Biochemist: The target is a DUF2218 domain-containing protein from Actinomycetes.

Target sequence: MTTAEGLVTTGRADRYLDQFAKHLAHQPGGIQARSDPDGSLLVDFGGATCRLRATADSLILYAEAAAPEELGGLQRRLTERLEQLGRRDGLAVRWSPDFIAAAPSEAGDHRGHGHHR

Starting minibinder: SRREYRRDLREGRRLARGVERLERRDPGSITEGERQLIRMFKRAFRGYAAQPPTAEQQAFMQEFMREVRALLRRKARARAAQ

Co-folded model of the target and the binder:
């Protein structure tokens, strides 16, 4: 299971969440969407999902997939659809880089010594 | 920059203390979206503080801190209006 977290800064987060849900209902494009009682929107890309939640100043995106390729596909498609919907406001999806220090078996192990794992 | 990173660490710690205080004193005011933002912030900040960031990590953390700061400011205003 691989995950990604995203942030969309907008003062119209609730409005965009509603508009995105309606947009997907009319033009699914292979994306299934479900509004849940807690106010979130769950979107499903057939192997990857993303839950969208609103605060007063942002949309919060939490994506999950079994494989990195599926996650990457979801990220590209969701970004495209959201930014298209919010083009007038300059909506931009910022996917969080990995802040958890690279596992010691990755970046730390490769510093100048060729320890490839 | 290194000076910018040190400033980020001070601010991030201040914000982390603020959100923990909010969680203790008024958990019912926190919406699910705000709760998710707080979880993401705490996770990201732990990594940010653990080692010097890339430019991308730094830019994102600064945006993150801006969002958390706005959240805390809104809660403070709401509390003052009670």
């Amino acid at each position: 299971m691989t995950t990604a977290e995203g942030l969309v800064t907008t003062g119209r987060a609730d409005r965009y969440l509603d508009q995105f849900a309606k947009h997907l209902a009319h033009q699914p494009g292979g994306i299934q969407a479900r509004s849940d009682p807690d106010g979130s929107l769950l979107v499903d890309f057939g192997g990857a999902t993303c839950r969208l939640r609103a605060t007063a100043d942002s949309l919060i995106l939490y994506a999950e997939a079994a494989a990195p390729e599926e996650l990457g596909g979801l990220q590209r498609r969701l970004t495209e659809r959201l930014e298209q919907l919010g083009r007038r406001d300059g909506l931009a999806v910022r996917w969080s880089p990995d802040f958890i220090a690279a596992a010691p078996s990755e970046a730390g192990d490769h510093r100048g010594h060729g320890h490839h794992r | 920059s290194r000076r910018e990173y040190r400033r980020d660490l001070r601010e991030g710690r201040r914000l982390a203390r603020g959100v923990e205080r909010l969680e203790r004193r008024d958990p019912g005011s926190i919406t699910e979206g705000e709760r998710q933002l707080i979880r993401m912030f705490k996770r990201a900040f732990r990594g940010y503080a653990a080692q010097p960031p890339t430019a991308e990590q730094q830019a994102f953390m600064q945006e993150f801190m801006r969002e958390v700061r706005a959240l805390l400011r809104r809660k403070a205003r709401a509390r003052a209006a009670q």

Structural biologist: All the structures and binding outcomes here are computed predictions, with nothing measured.

Biochemist: What happens with M40→L in the binder's second helix?

Structural biologist: M40 rests against the target's E5 and I60. The replacement brings a large predicted loss, and the mutant has no reliable bound position. Leucine is also hydrophobic, but it is shorter and branched, so it may lack methionine's flexible reach across these strands.

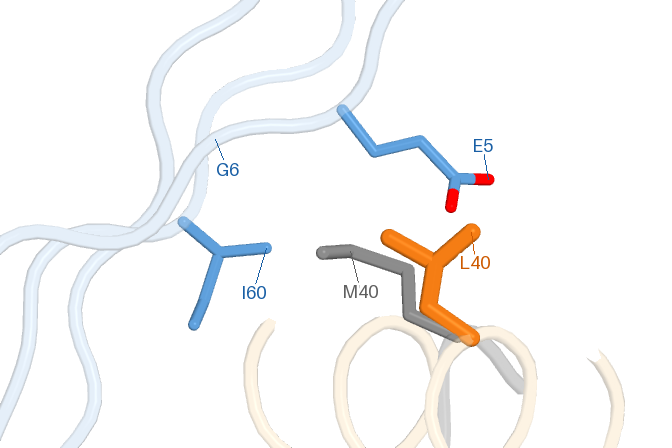
M40→L overlaid on the earlier pose, with the old side chain gray, the new one orange and target E5, G6 and I60 blue. These views use one predicted model apiece and draw its polar contacts as dashes; only those that persist from model to model count as bonds in the text.

Biochemist: And E63→S, in the third helix?

Structural biologist: E63 touches target L7, hydrogen-bonds to T9 and forms a salt bridge with R94. Predicted affinity decreases sharply, leaving no dependable picture of the complex. Serine is uncharged and probably too short to serve the same partners.

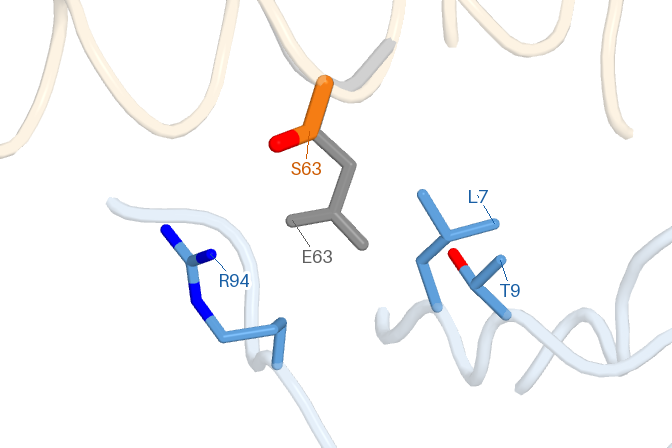
E63→S overlaid on the earlier pose, beside target L7, T9 and R94.

Biochemist: How does A44→I/Q57→N fare?

Structural biologist: Both binder residues lie against the target's loop residue F99, and Q57 also meets P97 and hydrogen-bonds to the backbone of D98. The modelled interaction gets much weaker, with no settled docking. Isoleucine might crowd F99, or asparagine might fall short of the backbone, but their effects can't be separated.

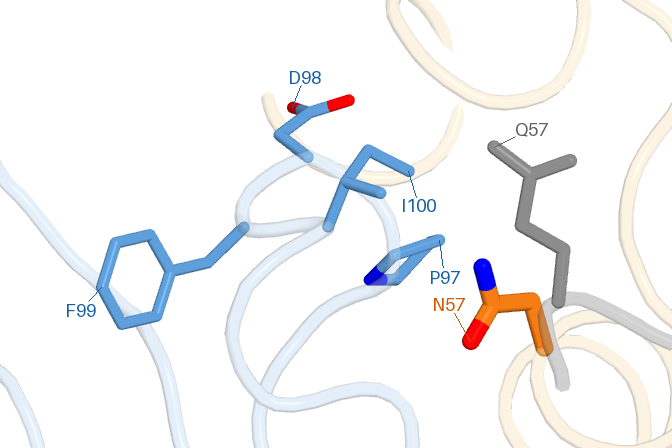
Q57→N with target P97, D98, F99 and I100.

Biochemist: What about Q51→I, in a binder loop?

Structural biologist: Q51 only grazes target A102. The predicted loss is large, and the binder's placement becomes uncertain. So faint a contact doesn't explain that result.

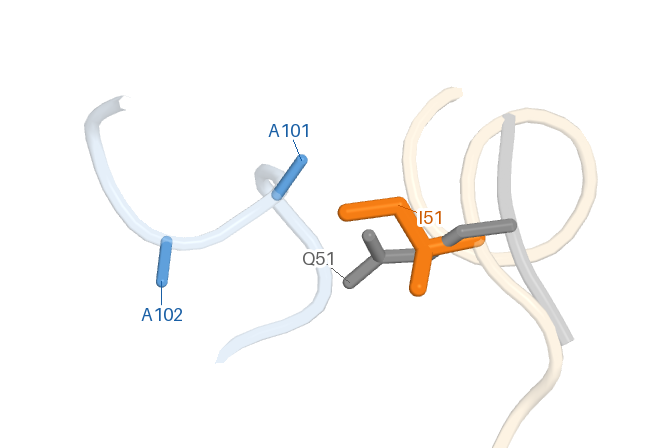
Q51→I superposed on the earlier complex, near target A101 and A102.

Biochemist: What does F64→Y do in the third helix?

Structural biologist: F64 has no consistent contact with the target. With tyrosine, predicted affinity decreases steeply and no trustworthy arrangement emerges. The added hydroxyl may be hard to accommodate in hydrophobic surroundings, though the contacts don't establish that.

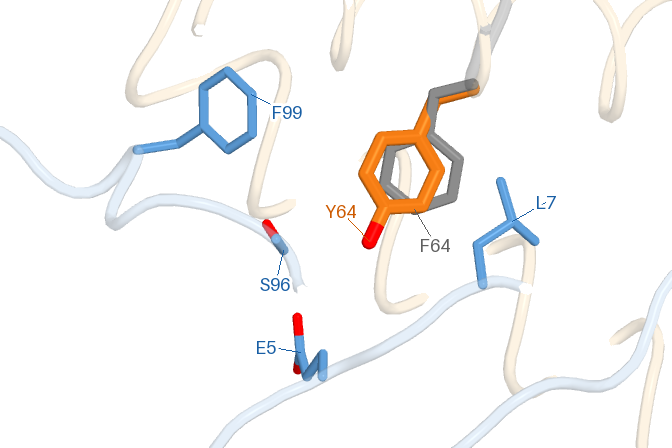
F64→Y overlaid on the earlier pose, with target E5, L7, S96 and F99.

Biochemist: And E56→L, on the same helix?

Structural biologist: E56 leans on P97 in the target's loop. This mutant shows a large predicted loss and can't be placed with confidence. Perhaps the position is exposed enough to water to prefer a charged side chain.

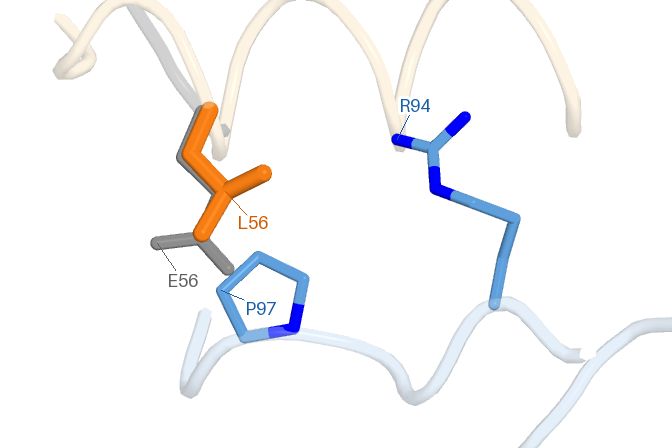
E56→L superposed on the earlier complex, beside target R94 and P97.

Biochemist: What comes of E32→I/Y48→Q in the second helix?

Structural biologist: E32 brushes target R53, while Y48 sits against target F99. The modelled interaction becomes far weaker, without a clear binding geometry. Losing either a negative charge near the arginine or an aromatic partner for F99 could be responsible.

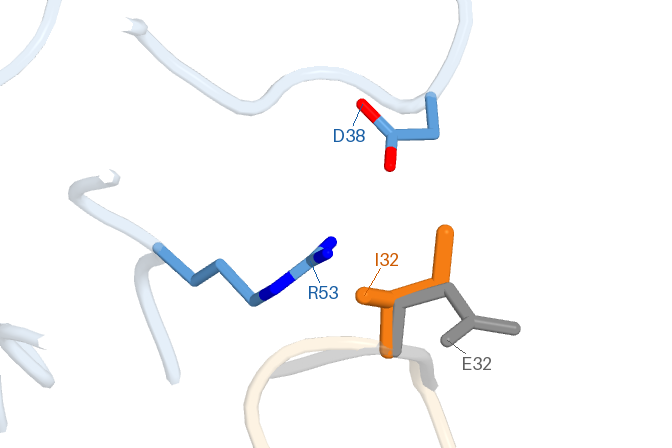
E32→I overlaid on the earlier pose, near target D38 and R53.

Biochemist: How about E67→V in the third helix?

Structural biologist: E67 touches target L7 and hydrogen-bonds to T9, with its negative charge close to that of target D57. Here the predicted gain is large, and this mutant takes over from the start as the incumbent, the design that further replacements build on.

V67 nestles against the target's L7 and T9. Elsewhere, binder L37 picks up target T55 and binder F64 picks up L7, while binder R43 and M61 let go of target I100 and F99, respectively. Removing the repulsion and fitting a compact hydrophobic group against the strand probably outweigh the lost hydrogen bond.

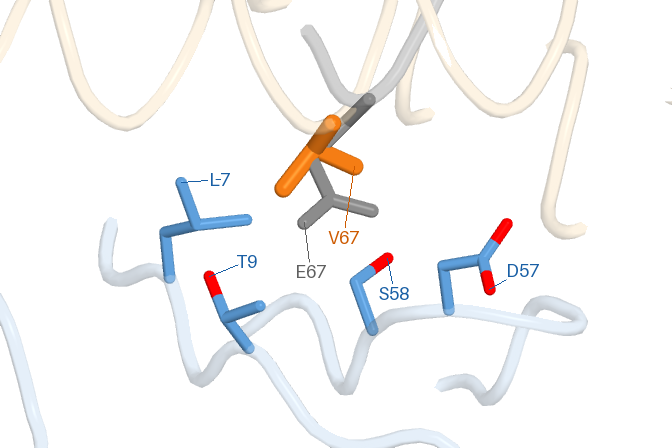
E67→V with target L7, T9, D57 and S58.

Biochemist: What happens with M40→Y/L71→R?

Structural biologist: M40 spans target E5 and I60, and L71, in the third helix, just skims target D57. Predicted affinity falls far below the incumbent's, and the docking is unresolved. Tyrosine may be too bulky and rigid for methionine's place, although the arginine could also contribute.

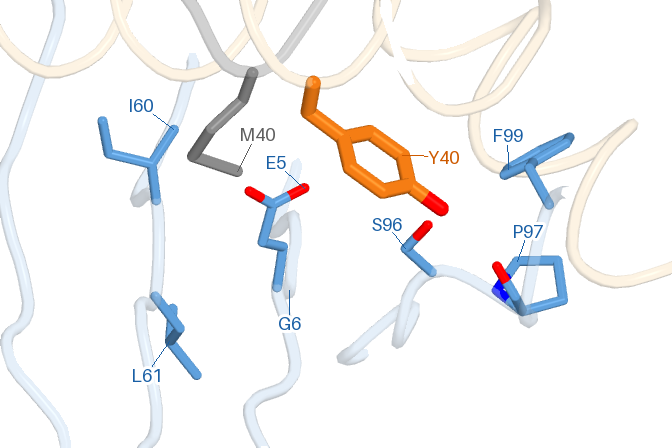
M40→Y overlaid on the earlier pose, amid target residues including E5, I60 and F99.

Biochemist: And E34→Q/L37→F, in the second helix?

Structural biologist: Both original residues contact target T55, and L37 also lies on I60. The pair produces a large predicted loss, with no convincing bound arrangement. A phenyl ring may fit poorly against these strands, but the loss of glutamate's charge could matter too.

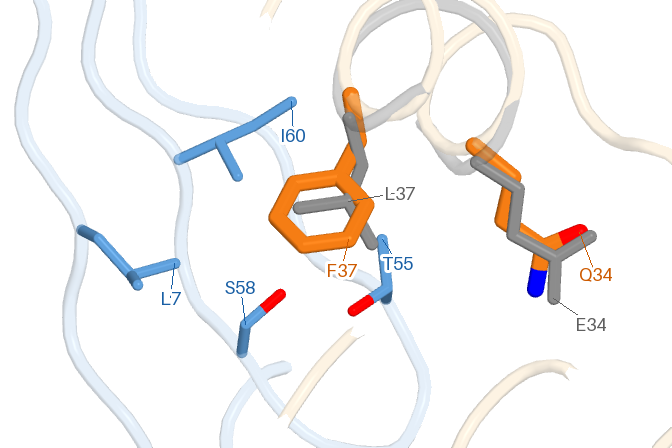
E34→Q/L37→F superposed on the earlier complex, with target L7, T55, S58 and I60.

Biochemist: How does V67→M compare?

Structural biologist: V67 sits on target L7 and T9. The modelled interaction gets much weaker with methionine. M67 keeps both contacts and reaches target S58. Binder F60 and M61 also gain contacts with target L7 and F99, respectively, while binder L37 loses target T55. My inference is that the longer side chain disturbs how the helices sit, so touching more residues needn't mean a better fit.

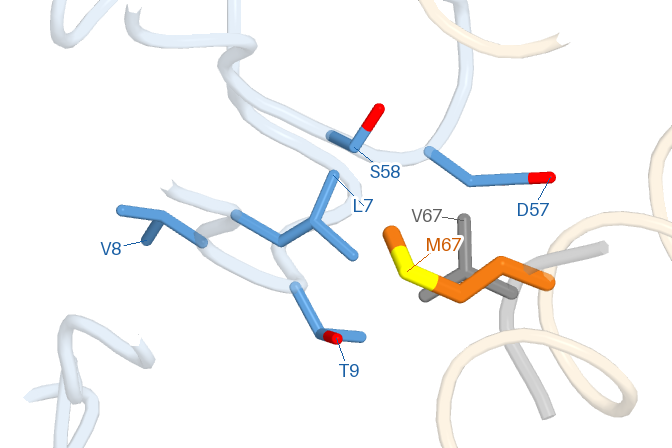
V67→M with target L7, V8, T9, D57 and S58.

Biochemist: What about Y48→L/E63→S?

Structural biologist: In the incumbent, Y48 contacts target F99 and E63 hydrogen-bonds to target T9. The result is a predicted loss. L48 hardly reaches F99, S63 hydrogen-bonds to target R94 instead, and binder V67 adds target S58. The new contacts apparently don't make up for those surrendered, though neither replacement can be singled out.

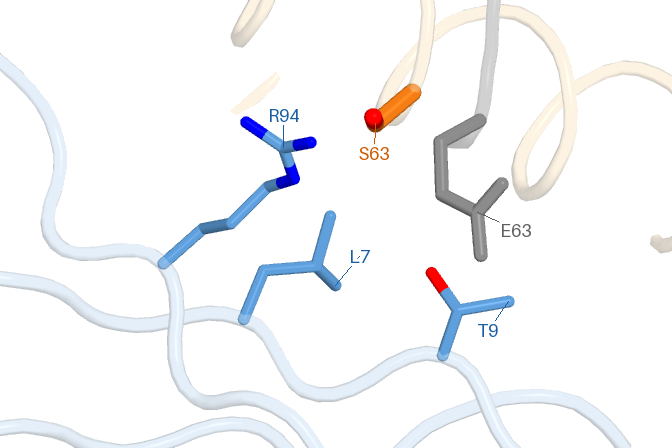
E63→S with target L7, T9 and R94.

Biochemist: And the combination E63→S/R74→H?

Structural biologist: E63 has that bond to target T9, while R74, further along the third helix, lies against target A56 and D57 and forms a salt bridge with the latter. Predicted affinity decreases. S63 merely brushes target L7 and R94, and H74 retains only A56, although binder F60 gains L7. Both shorter side chains give up a polar interaction, which plausibly accounts for the decline.

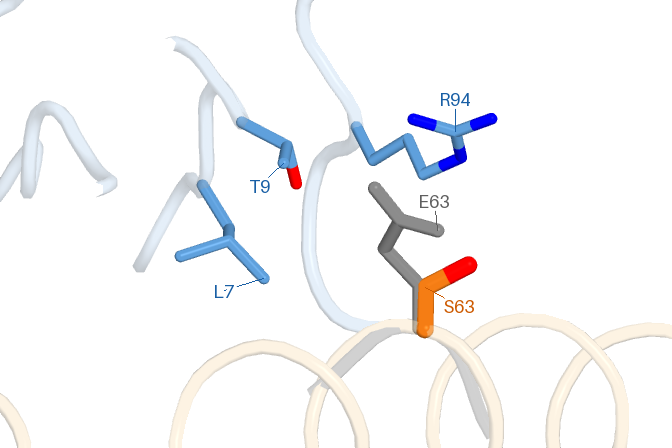
E63→S beside the target's L7, T9 and R94.

Biochemist: What does G33→N/G47→W do in the second helix?

Structural biologist: Both glycines make only glancing contact, G33 with target R53, A54, T55 and I60, and G47 with target F99 and I100. Predicted affinity is about the same, so the incumbent stays.

N33 fits against R53 and A54, hydrogen-bonding to the former and to the backbone of the latter, and W47 rests on F99. Binder E63 and V67 add target L7 and S58, respectively. However, binder Q36 loses I60, and Q57 loses its bond to the backbone of target D98. The gains and losses may simply cancel.

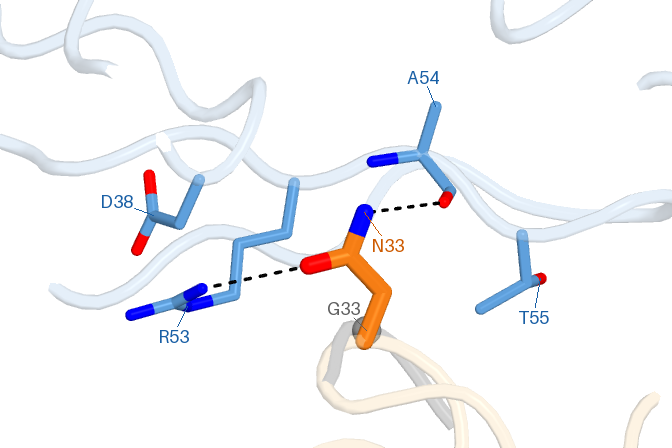
G33→N with target D38, R53, A54 and T55.

Biochemist: How about Q36→R, on that same helix?

Structural biologist: Q36 lies against target I60. The modelled interaction is essentially unchanged, and the replacement isn't kept. R36 holds on to I60 and adds contact with target R53, but bringing two positive charges together may offset that benefit.

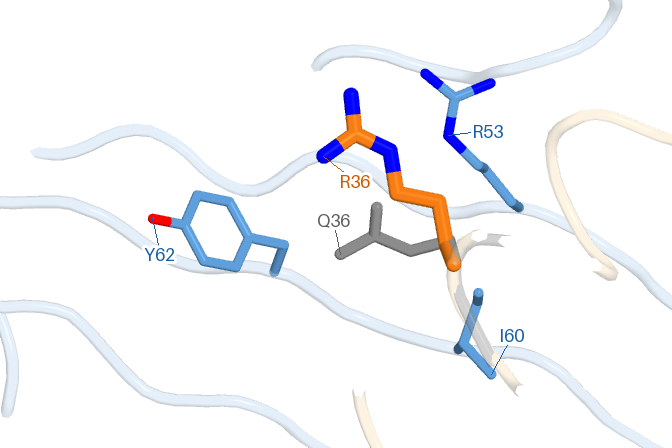
Q36→R with target R53, I60 and Y62.

Biochemist: What comes of L37→F/Q51→T?

Structural biologist: L37 covers target T55 and I60, while the binder's Q51 now skims target I100. There is a large predicted loss. F37 keeps only I60, and T51 has no lasting contact. Both mutants containing F37 fare badly, which suggests that leucine's shape suits this spot, but neither tests that replacement alone.

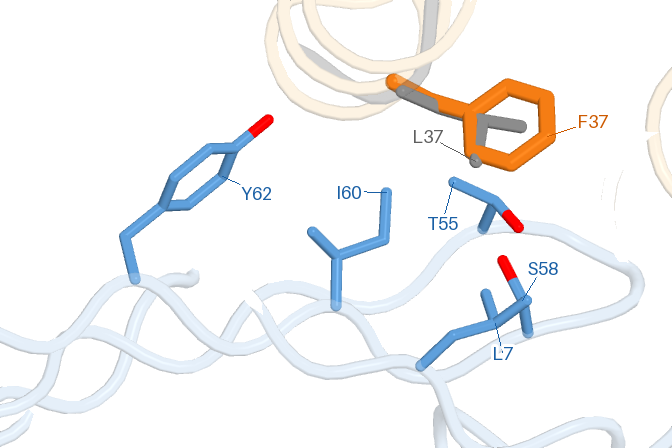
L37→F with target L7, T55, S58, I60 and Y62.

Biochemist: And G33→A/A50→I?

Structural biologist: G33 lightly touches target R53, A54, T55 and I60, and A50, at the other end of the second helix, grazes target I100. Predicted affinity increases, and both replacements pass into the new incumbent. A33 presses against R53, while I50 only brushes target I100 and A101. Alanine may fill a small gap and steady the helix better than glycine, but I can't divide the credit between the two replacements.

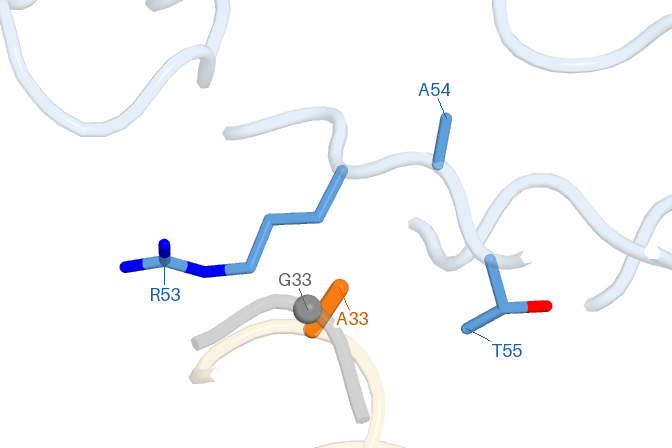
G33→A with target R53, A54 and T55.

Biochemist: Which design ranks highest overall?

Structural biologist: The one carrying G33→A/A50→I/E67→V, which has a confidently modelled interface and a large predicted gain over the start.

Its sequence: SRREYRRDLREGRRLARGVERLERRDPGSITEAERQLIRMFKRAFRGYAIQPPTAEQQAFMQEFMRVVRALLRRKARARAAQ

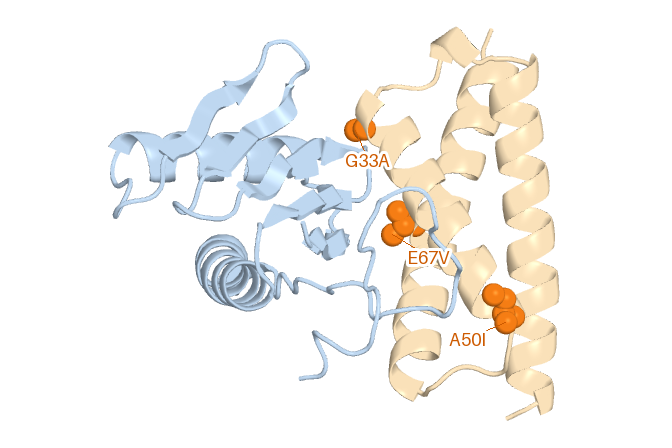
The whole final complex, with the target pale blue, the binder pale orange and the side chains that differ from the start as orange spheres.

Biochemist: So what does this target want from a binder?

Structural biologist: The predictions favor two helices laying closely fitted hydrophobic side chains across the target's strands. Binder L37 and M40 cover target I60, and binder F64 and V67 cover target L7. Position 67 gives the clearest lesson: compact, uncharged valine does much better than either glutamate, which sits near target D57, or the longer methionine. Binder A44, Y48, Q57 and F60 gather around the target's loop residue F99, with binder E56 beside P97.

Polar partners surround these patches. Binder R43 and R74 form salt bridges with target E5 and D57, while binder Q36, Q57 and E63 hydrogen-bond to target R53, the D98 backbone and T9, respectively. Alanine at binder position 33 is favored, at least in company with isoleucine at 50.

The predictions argue against putting a negative charge at binder position 67, shortening E63 to serine or, less certainly, enlarging L37 to phenylalanine. In the starting binder they also disfavor leucine at 40 or 56, isoleucine at 51 and tyrosine at 64, so even a conservative or peripheral replacement can carry a large predicted cost.